The target is a YolD-like protein, and the starting design is an antibody Fv, with residues numbered sequentially along each chain. Nothing here has been measured: every structure and every effect on binding comes from a computer model.

Target sequence: MAKAKVAKRPTRDEFELEELGNQLVDAKNEDSEILLTVWGRSEQVRGVIVNMDSRTRLVHVQDAEVLNKVPFMDIMRVDYPRD

Starting design: VH: EVKLLESGGGLVQPGGSQKLSCAASGFKSTIQLMSWVRQAPGKGLEWIGEIFVLLQTYNYTPSLKDKFIISRDNAKNTLYLQMSKVRSEDTALYYCARLEDNAMAYWGQGTTLTVSS VL: DIVMTQAAFSNPVTLGTSASISCRSSKSVLDSDGNYLFYWYLQKPGQSPQLLIYQLKNRASGVPDRFSSSGSGTDFTLRISRVEAEDVGVYYCAQLLGSTYTFGGGTKLEIK

Structure prediction before any mutation:
């Protein structure tokens, strides 16, 4: 068996981070349901953004009764559900 | 080397407006939490508010939020503090600061606003 | 809002002796994770504030180990052993558990 490699979160430049921020802000303003790909998690985080906290840099995603607090820097990709 | 440089202070008449600047160098302010803090003559520190540009989120001291607007120019790596309807009690030394782990780890030299009576 | 209270002056100290600076909060500054969101800053004469202590007990980079901070509940103390001339200034406590940062009024440390 090959040794498991220890992965680091990819470094993103300012432009990439600004695009990510714009996507999150747009999704929050539209109350859109989203799917977040999160570094270090095998499953996507689904829901609606109900808050984004500048102090903690956490994005609060509500899915029915479940509130997920996701660090902004761990969000790799924002998708929209196609259903 | 992280540096913060405030400017735009000076003498202002009561009821006037003023815009202070905080030029940042040695880092990109868009990925940092930044604050404005003021210090009236002979007084302590008063937090005004903060910005995290990437999430377009702002917080302010509630009593100041109608008077002060924080903004920025990403191309210039510069933060601004827009003040309106200034009064004599707004006379102070105004600092900007960069937060790390929710502590104000880096401070500028400050710029002085004087509101004449 | 959480009010932070400090005496305006400490007793003047002799160089090489210890000093203590007290701060009291009007409410707990302990977050749900068990962290104290409590800080100490120093403003030396004619200078900008500088971070000394973060999250109650941790010294900022470059701060000598003769500075230590302790507290429980709503009472906090900064201790400075072997006070040196460069320790002169105003010491501010601060908290950020709420949505606003609040500072104490500052305590001036003077050398005899």
């Amino acid at each position: 068996m090959a040794k498991a490699k220890v992965a680091k979160r990819p470094t993103r430049d300012e432009f990439e981070l600004e695009e990510l921020g714009n996507q999150l802000v747009d999704a929050k303003n539209e109350d859109s349901e989203i799917l977040l790909t999160v570094w270090g998690r095998s499953e996507q985080v689904r829901g609606v953004i109900v808050n984004m906290d500048s102090r903690t840099r956490l994005v609060h995603v509500q899915d029915a009764e479940v509130l997920n607090k996701v660090p902004f820097m761990d969000i790799m990709r924002v998708d929209y559900p196609r259903d | 080397e992280v540096k913060l440089l405030e400017s735009g202070g000076g003498l202002v008449q009561p009821g006037g407006s003023q815009k202070l600047s905080c030029a940042a160098s040695g880092f990109k302010s868009t990925i940092q939490l930044m604050s404005w803090v003021r210090q009236a003559p002979g007084k302590g520190l008063e937090w005004i508010g903060e910005i995290f540009v990437l999430l377009q989120t702002y917080n302010y001291t509630p009593s100041l939020k109608d008077k002060f607007i924080i903004s920025r120019d990403n191309a210039k790596n510069t933060l601004y503090l827009q003040m309106s309807k200034v009064r004599s009690e707004d006379t102070a030394l105004y600092y900007c600061a960069r937060l790390e782990d929710n502590a104000m780890a880096y401070w500028g030299q400050g710029t002085t606003l004087t509101v004449s009576s | 809002d959480i009010v932070m209270t400090q005496a305006a002056f400490s007793n003047p100290v002799t160089l090489g002796t210890s000093a203590s600076i007290s701060c009291r909060s009007s409410k707990s500054v302990l977050d749900s994770d068990g962290n104290y969101l409590f800080y100490w800053y120093l403003q030396k004469p004619g200078q900008s504030p500088q971070l000394l202590i973060y999250q109650l007990k941790n010294r900022a980079s470059g701060v000598p180990d003769r500075f230590s901070s302790s507290g429980s509940g709503t009472d906090f103390t900064l201790r400075i052993s072997r006070v040196e001339a460069e320790d002169v200034g105003v010491y501010y406590c601060a908290q950020l558990l709420g949505s606003t940062y609040t500072f104490g009024g500052g305590t001036k440390l003077e050398i005899k």

The antibody sits across two neighboring features of the target. One is a helix bearing Glu14, Glu18 and Asn22, which accept or share hydrogen bonds with heavy-chain Thr30, Asn74 and Gln56, respectively. The other is a pair of strands joined by a loop containing Ser54 and Arg55. Heavy-chain CDR-H2 spans both, laying Phe52 against the target's Ser54 and Arg57, and Leu54 and Leu55 over a hydrophobic patch formed by the target's Leu17, Met52 and Phe72. The target's Arg55 makes a salt bridge with heavy-chain Glu50 and is also met by CDR-H3 and CDR-L3.

The first mutant, light-chain S99N, brings no predicted change in binding. Ser99, in CDR-L3, hydrogen bonds through its backbone to the target's Arg55. Asn99 only grazes that arginine, but light-chain Thr100 picks up a backbone hydrogen bond to it. One bond seems to replace another, and the starting design stays.

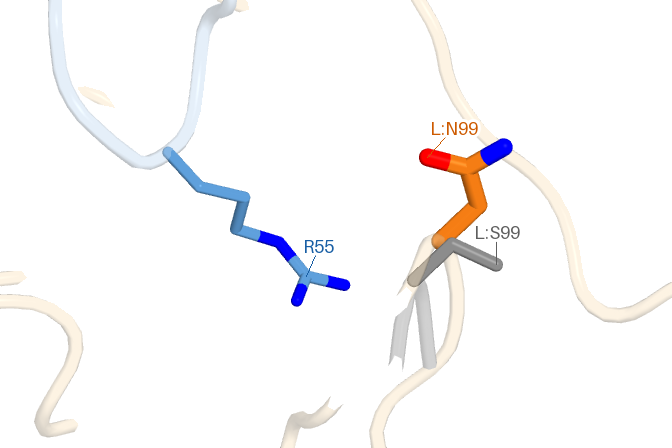
Light-chain S99N beside the target's Arg55, with the old side chain in gray, the new one in orange and target residues in blue. Throughout, dashed lines are the polar contacts of just the one model drawn; the text counts only contacts that most of the models share.

Heavy-chain L55V + N102S + light-chain L96I is likely a far poorer binder than the starting design. Heavy-chain Leu55 had covered the target's Met52 and Phe72, while heavy-chain Asn102 and light-chain Leu96 flanked the target's Arg55. The model finds no reliable placement for this mutant, so its contacts cannot be read. Shorter or differently branched side chains may loosen both regions at once, but no single change can be blamed.

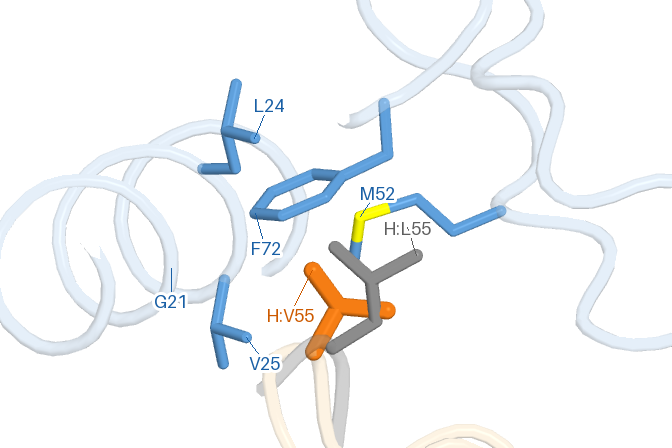
Heavy-chain L55V with the target's Gly21, Leu24, Val25, Met52 and Phe72.

With heavy-chain T30D + L33D + N59Y, the predicted grip on the target is looser than before. Thr30 and Asn59 had hydrogen bonded to the target's Glu14 and Ser54, and Leu33 had rested against its Ser54 and Arg55. Again the docking is uncertain. An aspartate near the acidic helix, a charge in place of a packing leucine and a bulky tyrosine are all plausible liabilities.

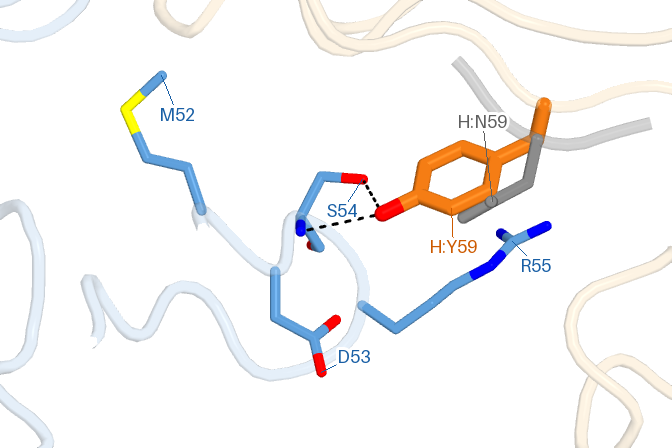
Heavy-chain N59Y with the target's Met52, Asp53, Ser54 and Arg55.

I'd call heavy-chain F52W + N102D a predicted winner for binding the target. Trp52 keeps the phenylalanine's contacts with the target's Ser54 and Arg57, and its larger ring also reaches Asp53 and Phe72. Asp102, in CDR-H3, touches the target's Arg55 more lightly than the asparagine did, though it offers a complementary charge. Heavy-chain Leu55 gains the target's Gly21 and Leu24, while heavy-chain Lys28 and Leu33 lose its Glu14 and Arg55, respectively. Either change could be responsible, and both enter the best design so far.

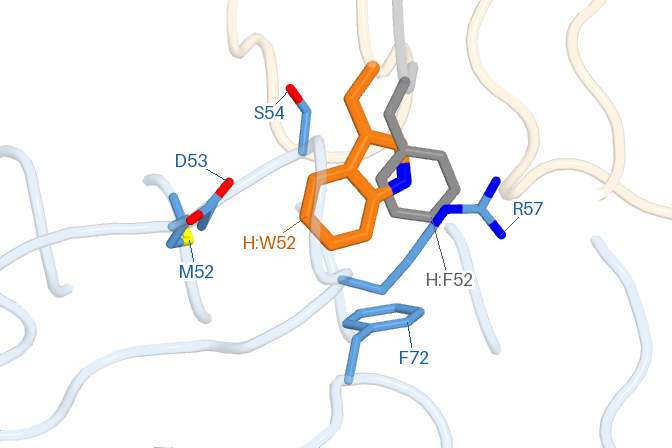
Heavy-chain F52W with the target's Met52, Asp53, Ser54, Arg57 and Phe72.

Heavy-chain L33F is probably a neutral change, according to the model. Leu33, in CDR-H1, lies against the target's Ser54, and the phenylalanine extends to Arg57 as well. Other small gains appear, but heavy-chain Leu55 loses the target's Leu24. The position seems to tolerate a ring without rewarding it, and leucine stays.

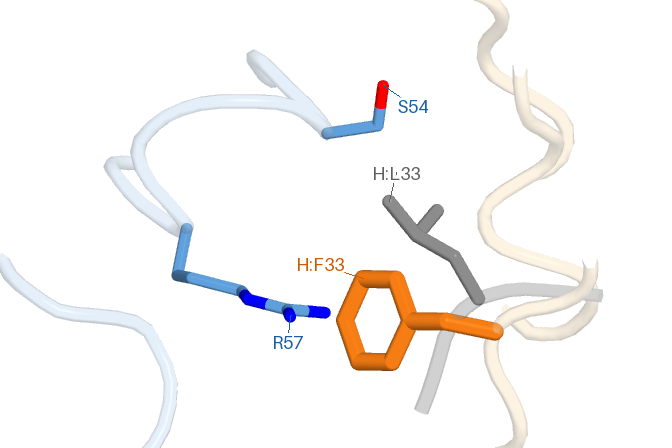
Heavy-chain L33F with the target's Ser54 and Arg57.

Next to the best design so far, heavy-chain T30L + light-chain G98N + T100I is expected to bind about equally well. Heavy-chain Thr30 has no stable contact at this stage, whereas Leu30 leans on the target's Glu18. Both light-chain positions let go of the target's Arg55, which costs the backbone hydrogen bond from Gly98. Heavy-chain Asp102 forms a salt bridge with that arginine, but heavy-chain Glu50 loses its bond to the target's Ser54. Gains and losses may cancel, and nothing is kept.

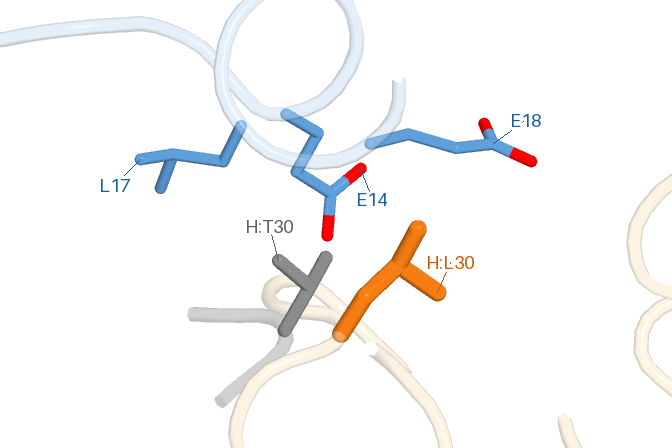
Heavy-chain T30L with the target's Glu14, Leu17 and Glu18.

For heavy-chain W52L + light-chain S99N, predicted binding decreases. Leu52 still meets the target's Ser54 and Arg57 but falls short of Asp53 and Phe72, and heavy-chain Leu55 slips off the target's Gly21 and Leu24. Light-chain Asn99 makes only glancing contacts. Since S99N alone was neutral earlier, the loss of the aromatic ring is the likelier cause, and both changes are dropped.

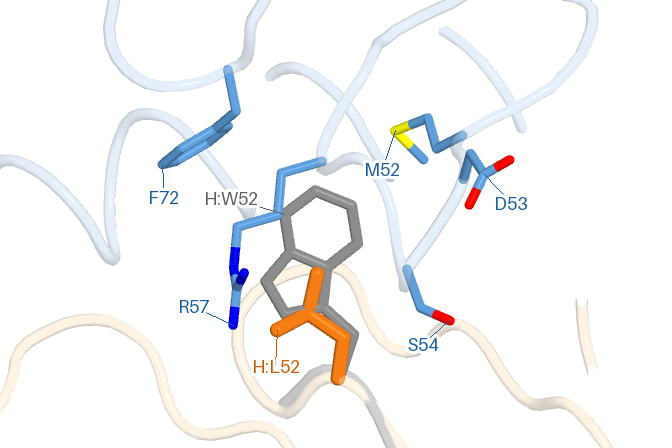
Heavy-chain W52L with the target's Met52, Asp53, Ser54, Arg57 and Phe72.

Heavy-chain L55F is likely a better binder than the best design so far. Leu55 lies where the target's helix meets its strands, touching Gly21, Leu24, Met52 and Phe72. Phenylalanine retains all of these and adds Val25. Heavy-chain Trp52 now reaches the target's Met52, and heavy-chain Thr30 hydrogen bonds to its Glu18. A broad ring probably fills this greasy hollow more completely, helped by the room that a glycine leaves. The change is carried forward.

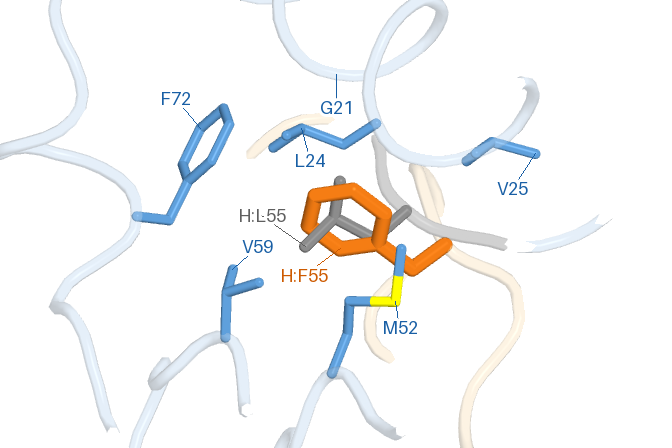
Heavy-chain L55F with the target's Gly21, Leu24, Val25, Met52, Val59 and Phe72.

The modelled grip of heavy-chain K28T is tighter than before. Lys28, in CDR-H1, only brushes the target's Glu18, and Thr28 has no lasting contact of its own. The visible gain is next door, where heavy-chain Ser29 hydrogen bonds to the target's Glu14. A lysine might seem ideal beside an acidic helix, but a shorter side chain may let the loop settle better. Thr28 is kept.

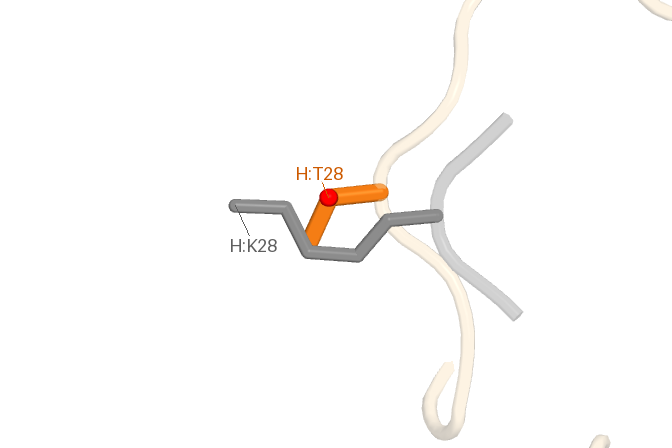
Heavy-chain K28T, with no target residue close enough to be drawn.

Heavy-chain W52F + light-chain S99N comes out as a predicted loser. Phe52 holds the target's Ser54 and Arg57 but gives up Met52, Asp53 and Phe72, while light-chain Asn99, like the serine, hardly reaches the target's Arg55. Heavy-chain Phe55 gains contacts around the target's loop, but heavy-chain Leu33 and Glu50 lose some there. In this setting the smaller ring appears to leave the loop less well held, so the best design so far is unchanged.

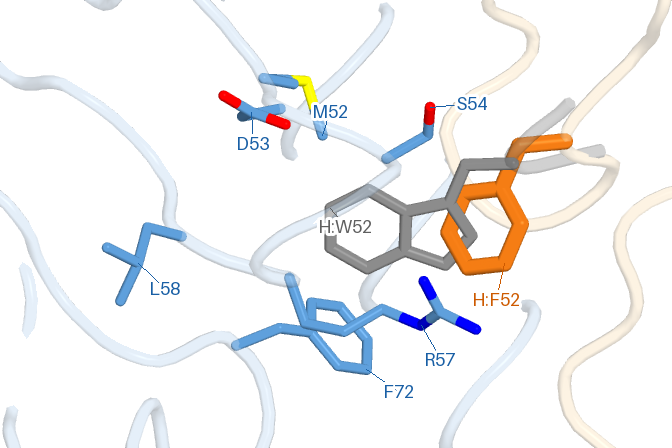
Heavy-chain W52F with the target's Met52, Asp53, Ser54, Arg57, Leu58 and Phe72.

Heavy-chain F55L is probably a worse binder in the model. Returning to leucine forfeits the target's Val25, along with hydrogen bonds from heavy-chain Thr57 and Asn59 to the target's Met52 backbone and Asp53. This reversal supports the inference that the ring both fills the hollow and steadies its neighbors. Phe55 stays.

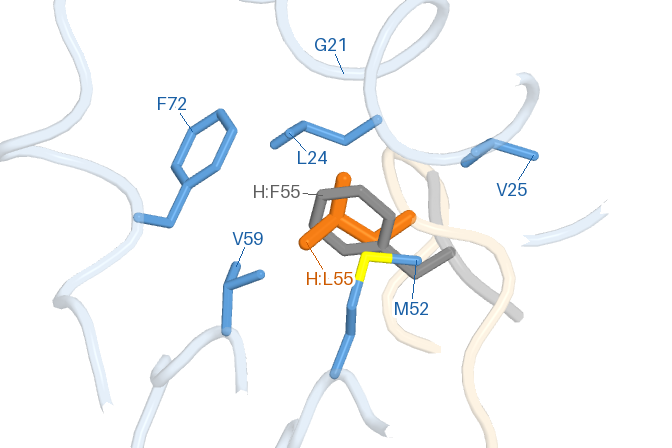
Heavy-chain F55L with the target's Gly21, Leu24, Val25, Met52, Val59 and Phe72.

Compared with the best design so far, heavy-chain V53P + light-chain S99D is predicted to bind better. Heavy-chain position 53 makes no consistent contact as either valine or proline, and light-chain position 99 stays at the fringe of the target's Arg55, so the contacts do not explain the result. Proline might stiffen CDR-H2, and aspartate might attract the arginine from a distance. Both changes are kept.

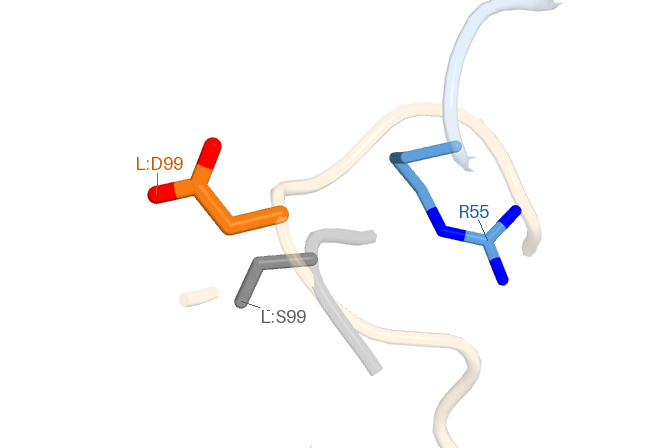
Light-chain S99D beside the target's Arg55.

For heavy-chain T30L + W52F + light-chain D99N, computed binding increases. The antibody shifts on the target. Heavy-chain Leu30 trades the threonine's hydrogen bonds to the target's Glu18 for packing against Leu17 and Glu18, surface that heavy-chain Ile31 vacates as its backbone bonds to the target's Arg57. Heavy-chain Phe52 again covers only the target's Ser54 and Arg57, but light-chain Asn99 now hydrogen bonds to its Arg55, and heavy-chain Thr28 to its Glu14.

Each of these residues appeared earlier in a neutral or losing mutant. Their value evidently depends on their surroundings, which now include heavy-chain Pro53 and a different pose. All three are carried forward, with no way to divide the credit.

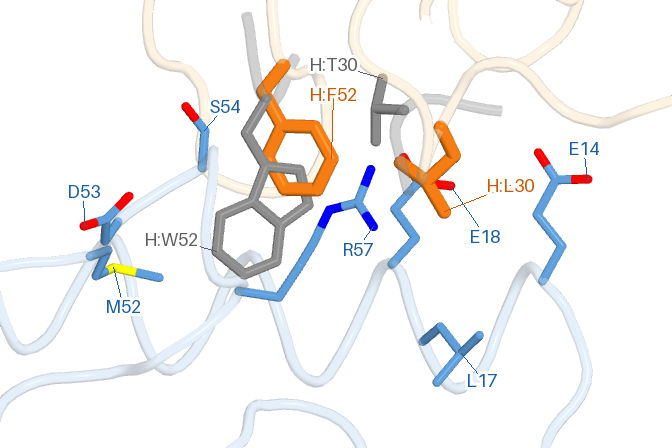
Heavy-chain W52F and T30L with the target's Glu14, Leu17, Glu18, Met52, Asp53, Ser54 and Arg57.

Light-chain D33A + Y101S is likely a poorer binder than the best design so far. Neither Asp33, in CDR-L1, nor Tyr101, in CDR-L3, holds the target directly; Ala33 does not either, and Ser101 just skims the target's Arg55. Despite a few new contacts, heavy-chain Gln56 loses its hydrogen bond to the target's Asn22, heavy-chain Arg72 its salt bridge to the target's Glu14, and heavy-chain Leu33 its contact with the target's Arg55. The original residues may support the pose indirectly, and they are retained.

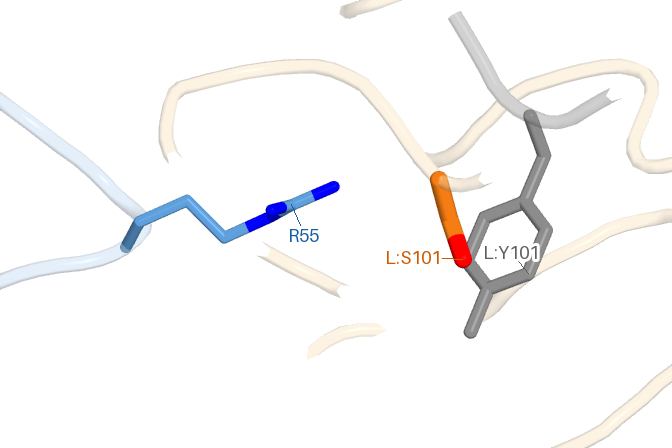
Light-chain Y101S beside the target's Arg55.

With heavy-chain Q32V + L33F, the predicted grip is no tighter or looser than before. Val32 is as marginal to the target's Arg57 as the glutamine was, and Phe33 covers the target's Ser54 and Arg55 just as leucine does. Heavy-chain Thr57 gains a hydrogen bond to the target's Ser54, to no evident benefit. Neither change is adopted.

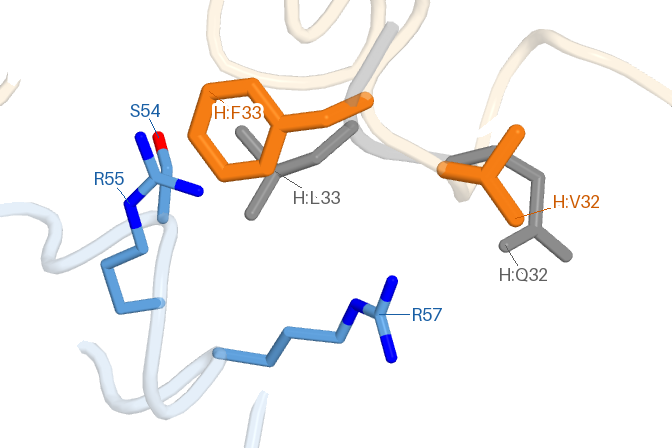
Heavy-chain L33F and Q32V with the target's Ser54, Arg55 and Arg57.

The best design overall carries heavy-chain K28T + T30L + V53P + L55F + N102D + light-chain S99N. It is predicted to bind far better than the starting design, with a confidently modelled interface.

Final design: VH: EVKLLESGGGLVQPGGSQKLSCAASGFTSLIQLMSWVRQAPGKGLEWIGEIFPLFQTYNYTPSLKDKFIISRDNAKNTLYLQMSKVRSEDTALYYCARLEDDAMAYWGQGTTLTVSS VL: DIVMTQAAFSNPVTLGTSASISCRSSKSVLDSDGNYLFYWYLQKPGQSPQLLIYQLKNRASGVPDRFSSSGSGTDFTLRISRVEAEDVGVYYCAQLLGNTYTFGGGTKLEIK

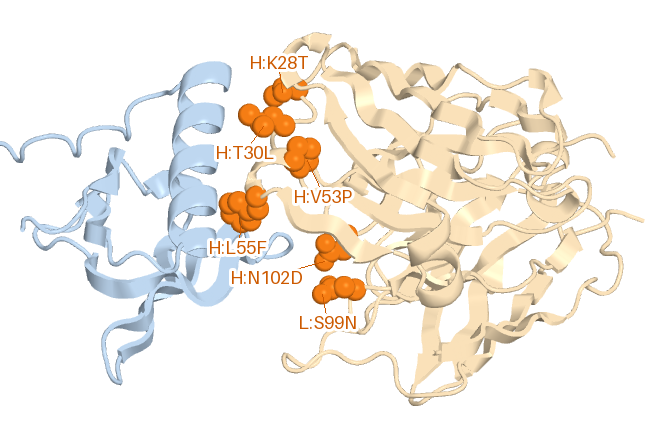
The whole final complex, with the target in pale blue, the antibody in pale orange and the side chains that differ from the start as orange spheres.

The predictions favor an aromatic core in CDR-H2. The clearest preference is phenylalanine over leucine at heavy-chain 55, whose ring ends up against the target's Met52, Val59, Phe72 and the loop region, alongside heavy-chain Leu54. Heavy-chain 52 suits a ring over the target's Ser54 and Arg57: tryptophan in the earlier pose, phenylalanine in the final one with heavy-chain Pro53 and Leu30. Heavy-chain 33 accepts leucine or phenylalanine.

Around this core, the favored design surrounds the target's Arg55 with acids at heavy-chain 50 and 102, asparagine at light-chain 99 and leucine at light-chain 96. It meets the helix's Glu14, Glu18 and Asn22 with polar heavy-chain Thr28, Arg72, Asn74 and Gln56, while heavy-chain Leu30 covers the target's Leu17. The predictions argue against smaller aliphatic residues at heavy-chain 52 and 55 and against lysine at heavy-chain 28. With less certainty, because these changes came in groups, they also discourage aspartates at heavy-chain 30 and 33, tyrosine at heavy-chain 59, and trimming light-chain Asp33 and Tyr101.